A tryptophan, the only one in the site, lay beside the binder's tail in the starting model of its complex with ribosomal protein S18 acetylase RimI from Flavobacteriaceae.

Target sequence: MLTIVPFETKYTQIFKDLNIEWITEYFKVEEKDRELLENSQAAIIDKGGFIFIGLWNNEPVGCFALIRKNKERYELGKMAVSKSYHGLQIGQKLLLHAIDFAKNKNWNTLELYSSSKLDAALHIYKKYGFTETPLEDNLDYLRSDIKMELKLKQYNNEYQ

Starting 64-residue minibinder: RQVFTESMIESPGLTEADKRRKRELRAQIYRLQAAGVSEDDPEYRRLASAFYDILEGAFDKQPQ

Predicted structure:
């Protein structure tokens, strides 16, 4: 059974390890990865971001981060699932939790960066309503060639 | 000569069997499309479902 909990200091190493695993398997560790993973408290939490940990029967097996860009725009990143726990739909449950959390915070936009080679990931992001948007000139990661955004705010009548 | 890791090839994290099956399903769907078969047709829907099931099952393997 999966439980998703907020970051605590005791999860610092597992957050790093879960992400280093896929980065070194598929890519190379880049400077932005080191910034976020070596100093997650200072680089994410203290700057108004969030980290969540997925626990499977109390074992930490997955994670994601919500990295603050401004008060209403956050980047979803550092989403990973332990190899031993692939195939249990944990990634989609983490993604849904991130979206629900962002909606409850009344943020305007979630953004993410991905690769055109990651067809399964892009399919799932589109399933959850993300749409492709133009890349900026200065990317944090050389490995990224696609940016996607999810607009979260629906105009509700708030005069009541 | 190309210089890149295998992880930067199409559909990283999928097995070669999954990649082959995905390509086979896409080819079958294309043949139905070329024949004018509706997306509501039961065979079309069966093939599309199998194709997207492969992608759905692979999400954990394609991190962010």
């Amino acid at each position: 059974m999966l439980t998703i909990v907020p970051f605590e200091t005791k999860y610092t190493q597992i957050f790093k390890d879960l992400n280093i695993e896929w980065i070194t398997e598929y890519f190379k560790v880049e400077e932005k990865d080191r910034e976020l993973l070596e100093n997650s408290q200072a680089a994410i939490i203290d700057k108004g971001g969030f980290i969540f940990i997925g626990l499977w029967n109390n074992e930490p097996v997955g994670c994601f981060a919500l990295i603050r860009k401004n008060k209403e725009r956050y980047e979803l990143g550092k989403m990973a699932v332990s190899k031993s726990y692939h195939g249990l739909q944990i990634g989609q449950k983490l993604l849904l939790h991130a979206i629900d959390f962002a909606k409850n915070k009344n943020w305007n936009t979630l953004e993410l960066y991905s690769s055109s080679k990651l067809d399964a990931a892009l399919h799932i992001y589109k399933k959850y309503g993300f749409t492709e948007t133009p890349l900026e000139d200065n990317l944090d990661y050389l490995r990224s060639d696609i940016k996607m955004e999810l607009k979260l705010k629906q105009y509700n009548n708030e005069y009541q | 000569r190309q210089v890149f890791t295998e992880s930067m090839i199409e559909s990283p994290g999928l097995t070669e069997a999954d990649k082959r099956r995905k390509r086979e399903l896409r080819a079958q769907i294309y043949r139905l499309q070329a024949a004018g078969v509706s997306e509501d047709d039961p065979e079309y829907r069966r093939l599309a479902s199998a194709f997207y099931d492969i992608l759905e099952g692979a999400f954990d393997k394609q991190p962010q």

Every structure and binding outcome here came from computation, not experiment. Replaced residues belong to the binder, and their contact partners to the target.

The first mutant, Pro63Val, changed a tail proline that rested against target Trp22, Tyr26 and Ala80. It scored above the start and became the current lead. Val63 kept Ala80 and reached Met79, while binder Lys61 and Gln62 lost hydrogen bonds to Tyr26 and Asp119, respectively. Removing the proline ring may have let the tail settle along the target's loop.

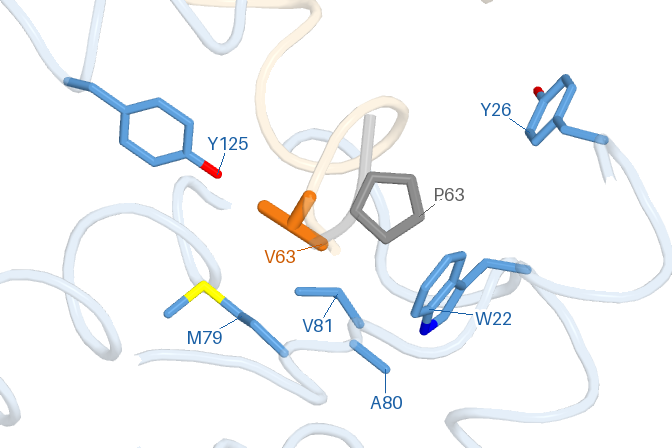
Pro63Val near target Trp22, Tyr26, Met79 and Ala80, with the old side chain gray, the new one orange and target residues blue. Only one of the repeated predictions is pictured each time, with dashes for its possible hydrogen bonds; the text follows the consensus of the predictions, so the two can differ.

Pro12Tyr+Leu14Phe+Gln64Tyr altered three loop positions: Pro12 touched Leu118, Leu14 had no lasting partner, and Gln64 met Trp22 and Leu118 while pairing backbones with Lys78 and Met79. Predicted binding was stronger, and all three were kept. Tyr12 added Tyr26 and Lys117, and Phe14 found Ala120. Tyr64 added Phe27, Tyr113 and Ser114, with hydrogen bonds to Arg143 and Ser144. Filling that aromatic pocket plausibly helped, though no replacement was tested alone.

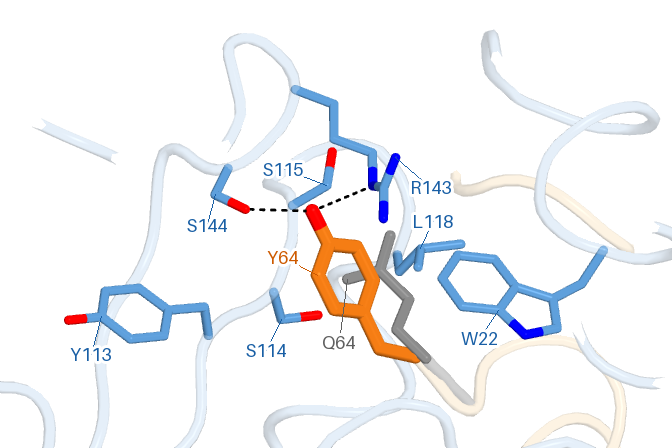
Gln64Tyr among target Trp22, Tyr113, Arg143 and Ser144.

In Leu55Ile+Glu56Trp+Tyr64Ala, the leucine had contacted Ala120 and His123, the glutamate had formed a salt bridge with Lys127, and the tyrosine had filled the pocket. The mutant scored far below the current lead. It could not be placed reliably on the target, perhaps because the charge pair and the pocket's ring were lost together.

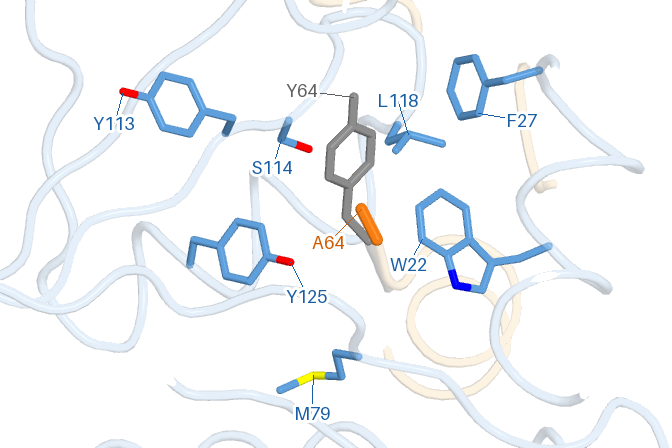
Tyr64Ala with target Trp22, Phe27 and Tyr113.

Phe14Leu+Tyr52Met+Lys61Glu changed residues lying against Ala120, His123 and His86, respectively. It was predicted to be severely damaging and was dropped. No dependable binding mode emerged, leaving the lost rings and the reversed charge as possible causes.

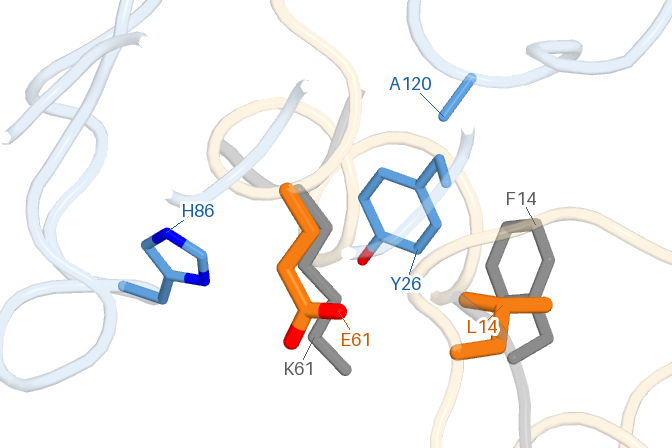
Lys61Glu and Phe14Leu beside target Tyr26, His86 and Ala120.

Lys22Leu+Tyr52Asn replaced a second-helix lysine, by then without a stable partner, and a third-helix tyrosine on His123. The pair was computed to be favorable and carried forward. Asn52 still met His123, suggesting that a ring was unnecessary there. Binder Tyr64 gained Ser115, while Leu55 and Gln62 lost Ala120, shifts that did not clearly explain the gain.

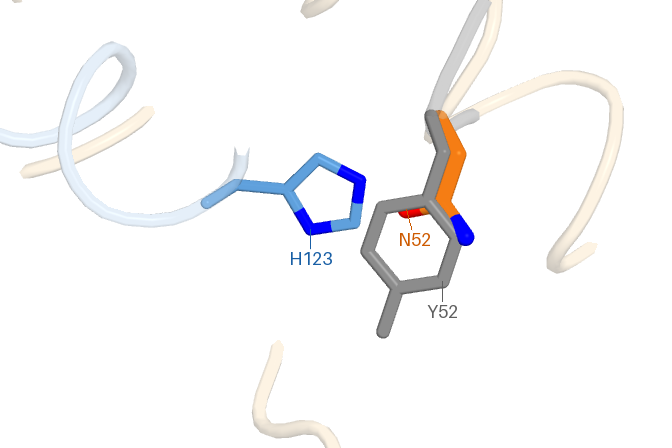
Tyr52Asn next to target His123.

Ser7Tyr changed a first-helix serine that hydrogen-bonded to Asp119. This mutant was a much poorer predicted binder, so serine stayed. Tyr7 only grazed Asp119, and binder Ser11 lost its bond to that residue's backbone. A short side chain apparently put the hydroxyl where the aspartate could accept it, whereas tyrosine carried it too far out.

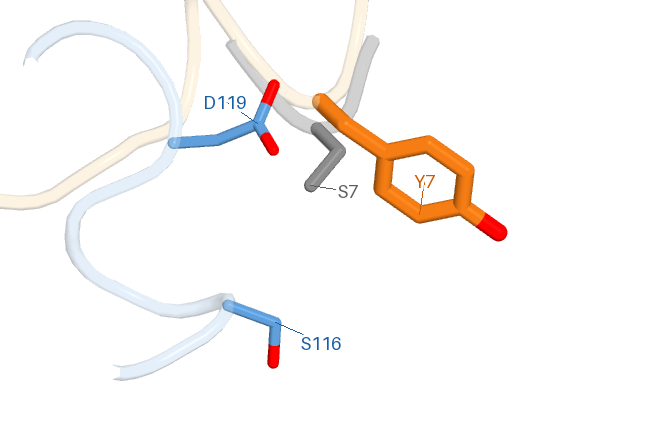
Ser7Tyr near target Ser116 and Asp119.

Thr5Ser+Tyr64Phe involved a loop threonine that brushed Asp119 and the tyrosine in the pocket. It was predicted to be tolerated, with little change, and the current lead stood. Ser5 remained marginal, while Phe64 kept most of the packing without the hydrogen bonds to Arg143 and Ser144. The ring therefore seemed to matter more than its hydroxyl.

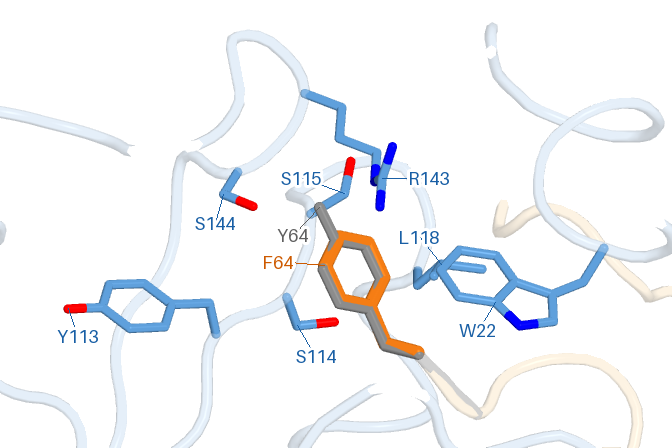
Tyr64Phe among target Trp22, Tyr113, Arg143 and Ser144.

Ser11Ala+Gly13Ala+Asp60Ser came next. Ser11 bonded to the backbone of Asp119 and Ala120, Gly13 skimmed Tyr26, and Asp60 bonded to the backbone from Gly87 through Gly91. Predicted binding was far weaker, and the set was discarded. No credible complex formed. The aspartate's carboxylate probably nested among backbone NH groups where a target loop entered a helix, a role serine would fill poorly, although the other replacements may have contributed.

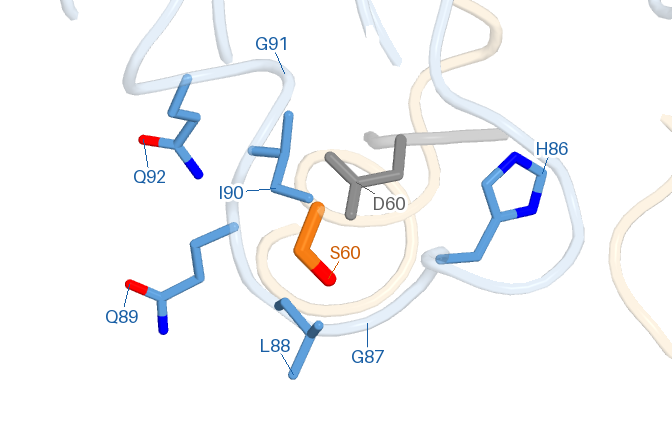
Asp60Ser, overlaid on the earlier design's pose, with target His86 through Gln92.

Arg45Ala+Gly57Ala altered two third-helix residues, neither in sustained contact with the target. It was predicted to be advantageous and became the current lead. Neither alanine acquired a partner, so contacts offered no explanation. Alanine favors helices, especially compared with glycine, and may have steadied this one.

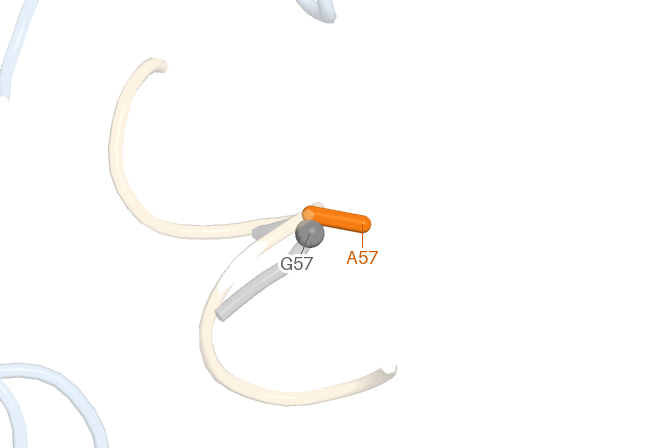
Gly57Ala, with no target residue near enough to draw.

Met8Thr+Phe59Leu+Tyr64Val changed a methionine on Ala120, the pocket tyrosine, and a phenylalanine in a cleft lined by Leu95, Ala121, Ile124 and Tyr125. It scored far below the current lead. Thr8 bonded to Asp119 and His123, and Leu59 retained the cleft contacts. Val64 kept its backbone pairing but traded the pocket for Leu76, Gly77 and Tyr125. Reduced aromatic packing likely outweighed the new hydrogen bonds.

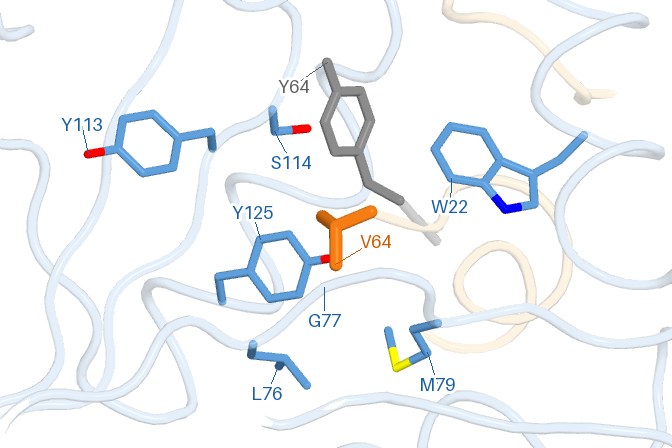
Tyr64Val with target Trp22, Leu76, Gly77 and Tyr125.

Before Leu55Asp+Glu56Val, the leucine leaned on His123 and the glutamate engaged Gln92, Ile124 and Lys127. The pair was computed to be highly unfavorable and was not retained. Its position on the target was uncertain, possibly because it put charge at a packing position while removing the neighboring salt bridge.

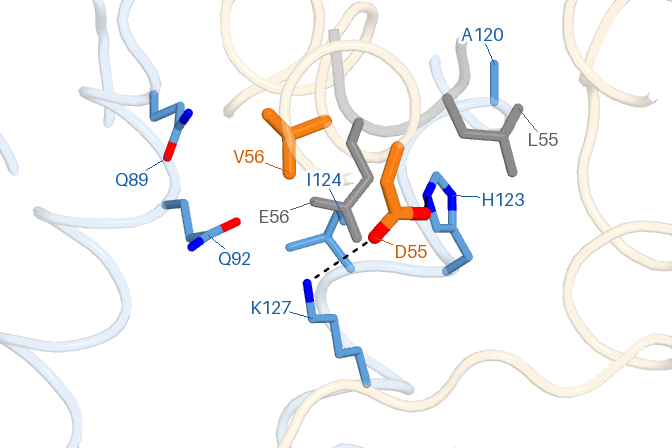
Glu56Val and Leu55Asp facing target Gln92, His123, Ile124 and Lys127.

Phe59Tyr+Asp60Gly changed the cleft phenylalanine and the aspartate that gripped the target's loop. The result was a far poorer predicted binder, leaving the current lead in place. No trustworthy arrangement was found. Burying a hydroxyl, losing the carboxylate or loosening the helix with glycine could each have been costly.

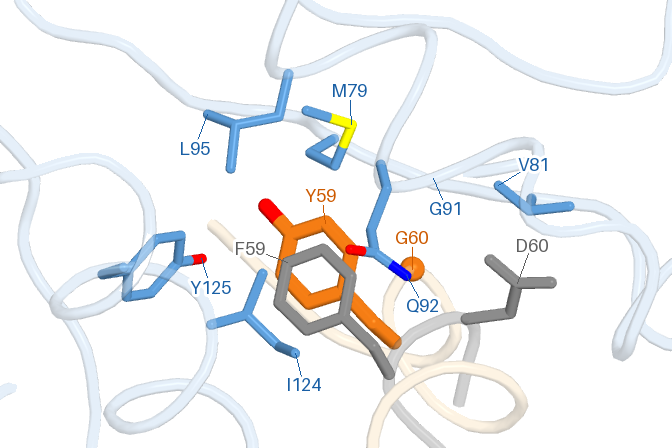
Phe59Tyr and Asp60Gly near target Val81, Gly91, Leu95 and Ile124.

Met8Gln+Tyr64Gln revisited the methionine on Ala120 and the pocket tyrosine. Predicted binding was much weaker, and neither was kept. Gln8 shifted to Asp119, which binder Ser7 released, while Gln64 held only Trp22 and the backbone of Lys78. An underfilled pocket and a disturbed first helix were both plausible reasons.

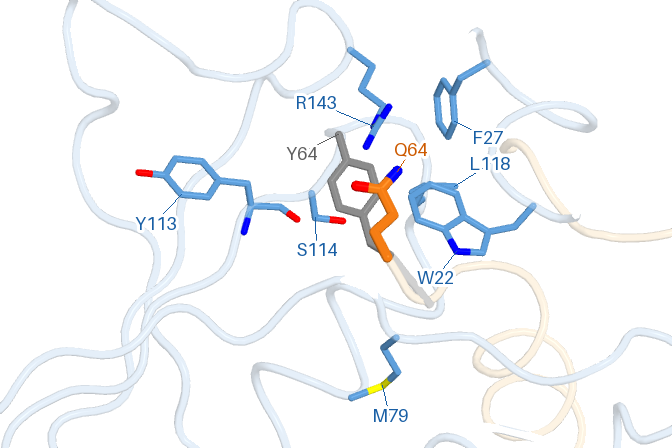
Tyr64Gln beside target Trp22, Phe27, Tyr113 and Arg143.

Ser11Phe+Leu55Asn+Tyr64Thr replaced the serine bonded to Asp119 and Ala120, the leucine on His123 and the pocket tyrosine. The combination was predicted to be very damaging and was set aside. It yielded no reliable complex. Phenylalanine could not supply the serine's hydrogen bonds, and the other replacements probably reduced nonpolar packing.

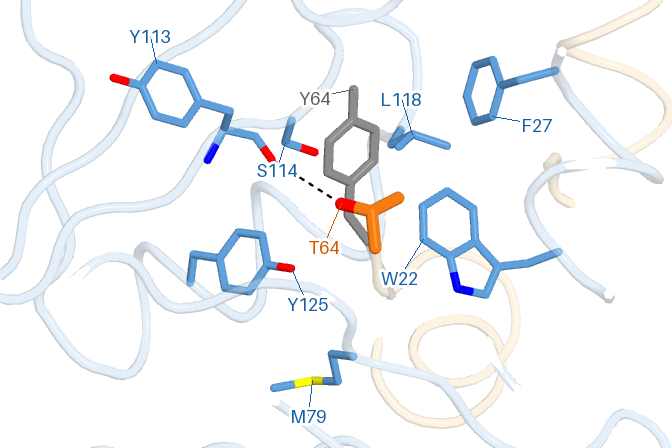
Tyr64Thr with target Trp22, Phe27, Tyr113 and Leu118.

Ser11Glu+Gln62Ile changed two residues that both touched Leu118 and between them bonded to the backbone from Asp119 to Ala121. It scored far below the current lead, and its placement was unresolved. Glutamate may have been repelled by Asp119, while isoleucine lacked the glutamine's hydrogen-bonding amide.

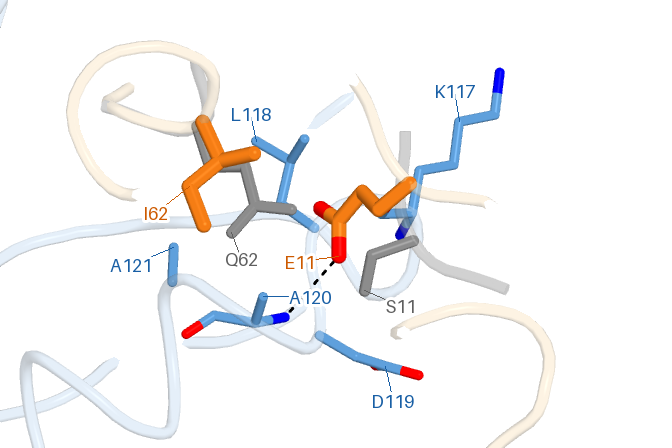
Ser11Glu and Gln62Ile along target Lys117 through Ala121.

In Met8Glu+Ser11Tyr+Glu56Asp, the outgoing residues had contacted Ala120, the backbone around Asp119, and Lys127, respectively. This mutant was computed to be strongly unfavorable and was rejected. Without a convincing model of the complex, extra charge near Asp119, crowding at position 11 and a shorter reach toward Lys127 all remained candidate explanations.

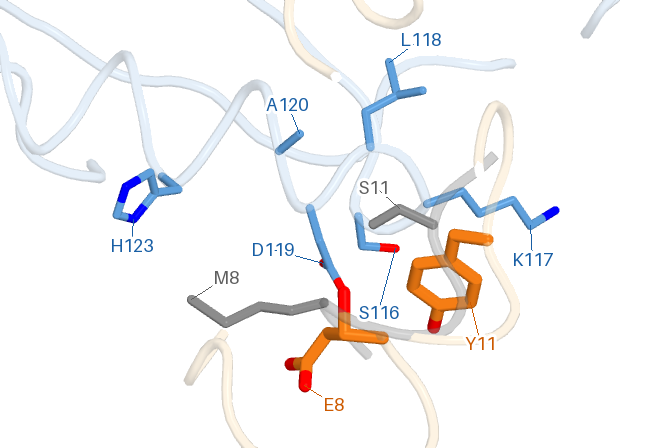
Ser11Tyr and Met8Glu near target Leu118, Asp119, Ala120 and His123.

Phe59Gly+Asp60Lys replaced the ring in the Leu95 cleft and the carboxylate at the Gly87 loop. Predicted binding was far weaker, and the current lead was retained. The mutant found no well-defined seat, as might follow from emptying the cleft and presenting a positive charge to backbone NH groups.

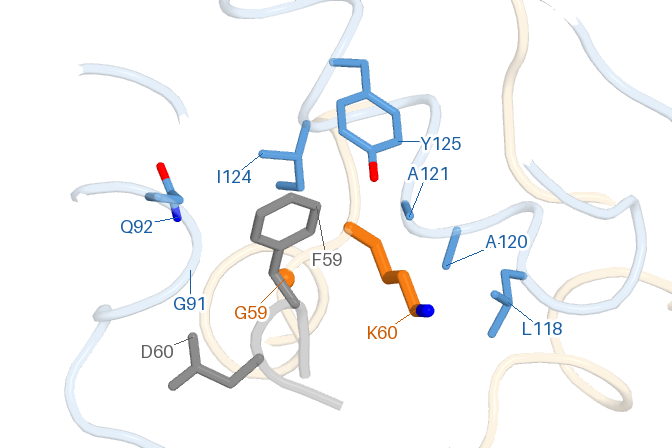
Asp60Lys and Phe59Gly, overlaid on the earlier design's pose, with target Gly91, Gln92, Ile124 and Tyr125.

The best design carried Pro12Tyr+Leu14Phe+Lys22Leu+Arg45Ala+Tyr52Asn+Gly57Ala+Pro63Val+Gln64Tyr. It scored far above the start, with a confidently predicted interface.

Final sequence: RQVFTESMIESYGFTEADKRRLRELRAQIYRLQAAGVSEDDPEYARLASAFNDILEAAFDKQVY

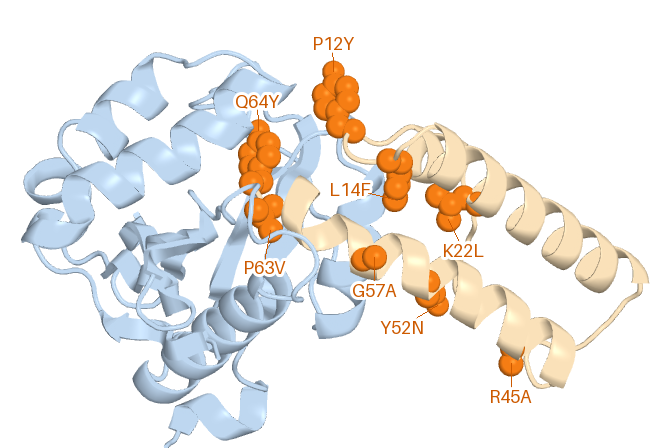
The final complex, with the target pale blue, the binder pale orange and side chains that differ from the start as orange spheres.

The predictions favored a binder anchored by its third helix and tail: Phe59 in the hydrophobic cleft, Asp60 against the loop backbone, Glu56 reaching target Lys127, and nonpolar Leu55 on target His123. Those four were only changed in combinations, so their individual importance remained an inference. In the tail, the models preferred valine to proline at 63 and an aromatic ring, tyrosine or phenylalanine, at 64.

Around target Asp119, the predictions favored small hydrogen-bond donors at binder positions 7 and 11, with rings at 12 and 14 accompanying a gain. They argued against bulk at position 7 most directly. From combined replacements, they also argued against bulk or negative charge at 11, loss of either anchoring carboxylate, and a nonaromatic residue at 64.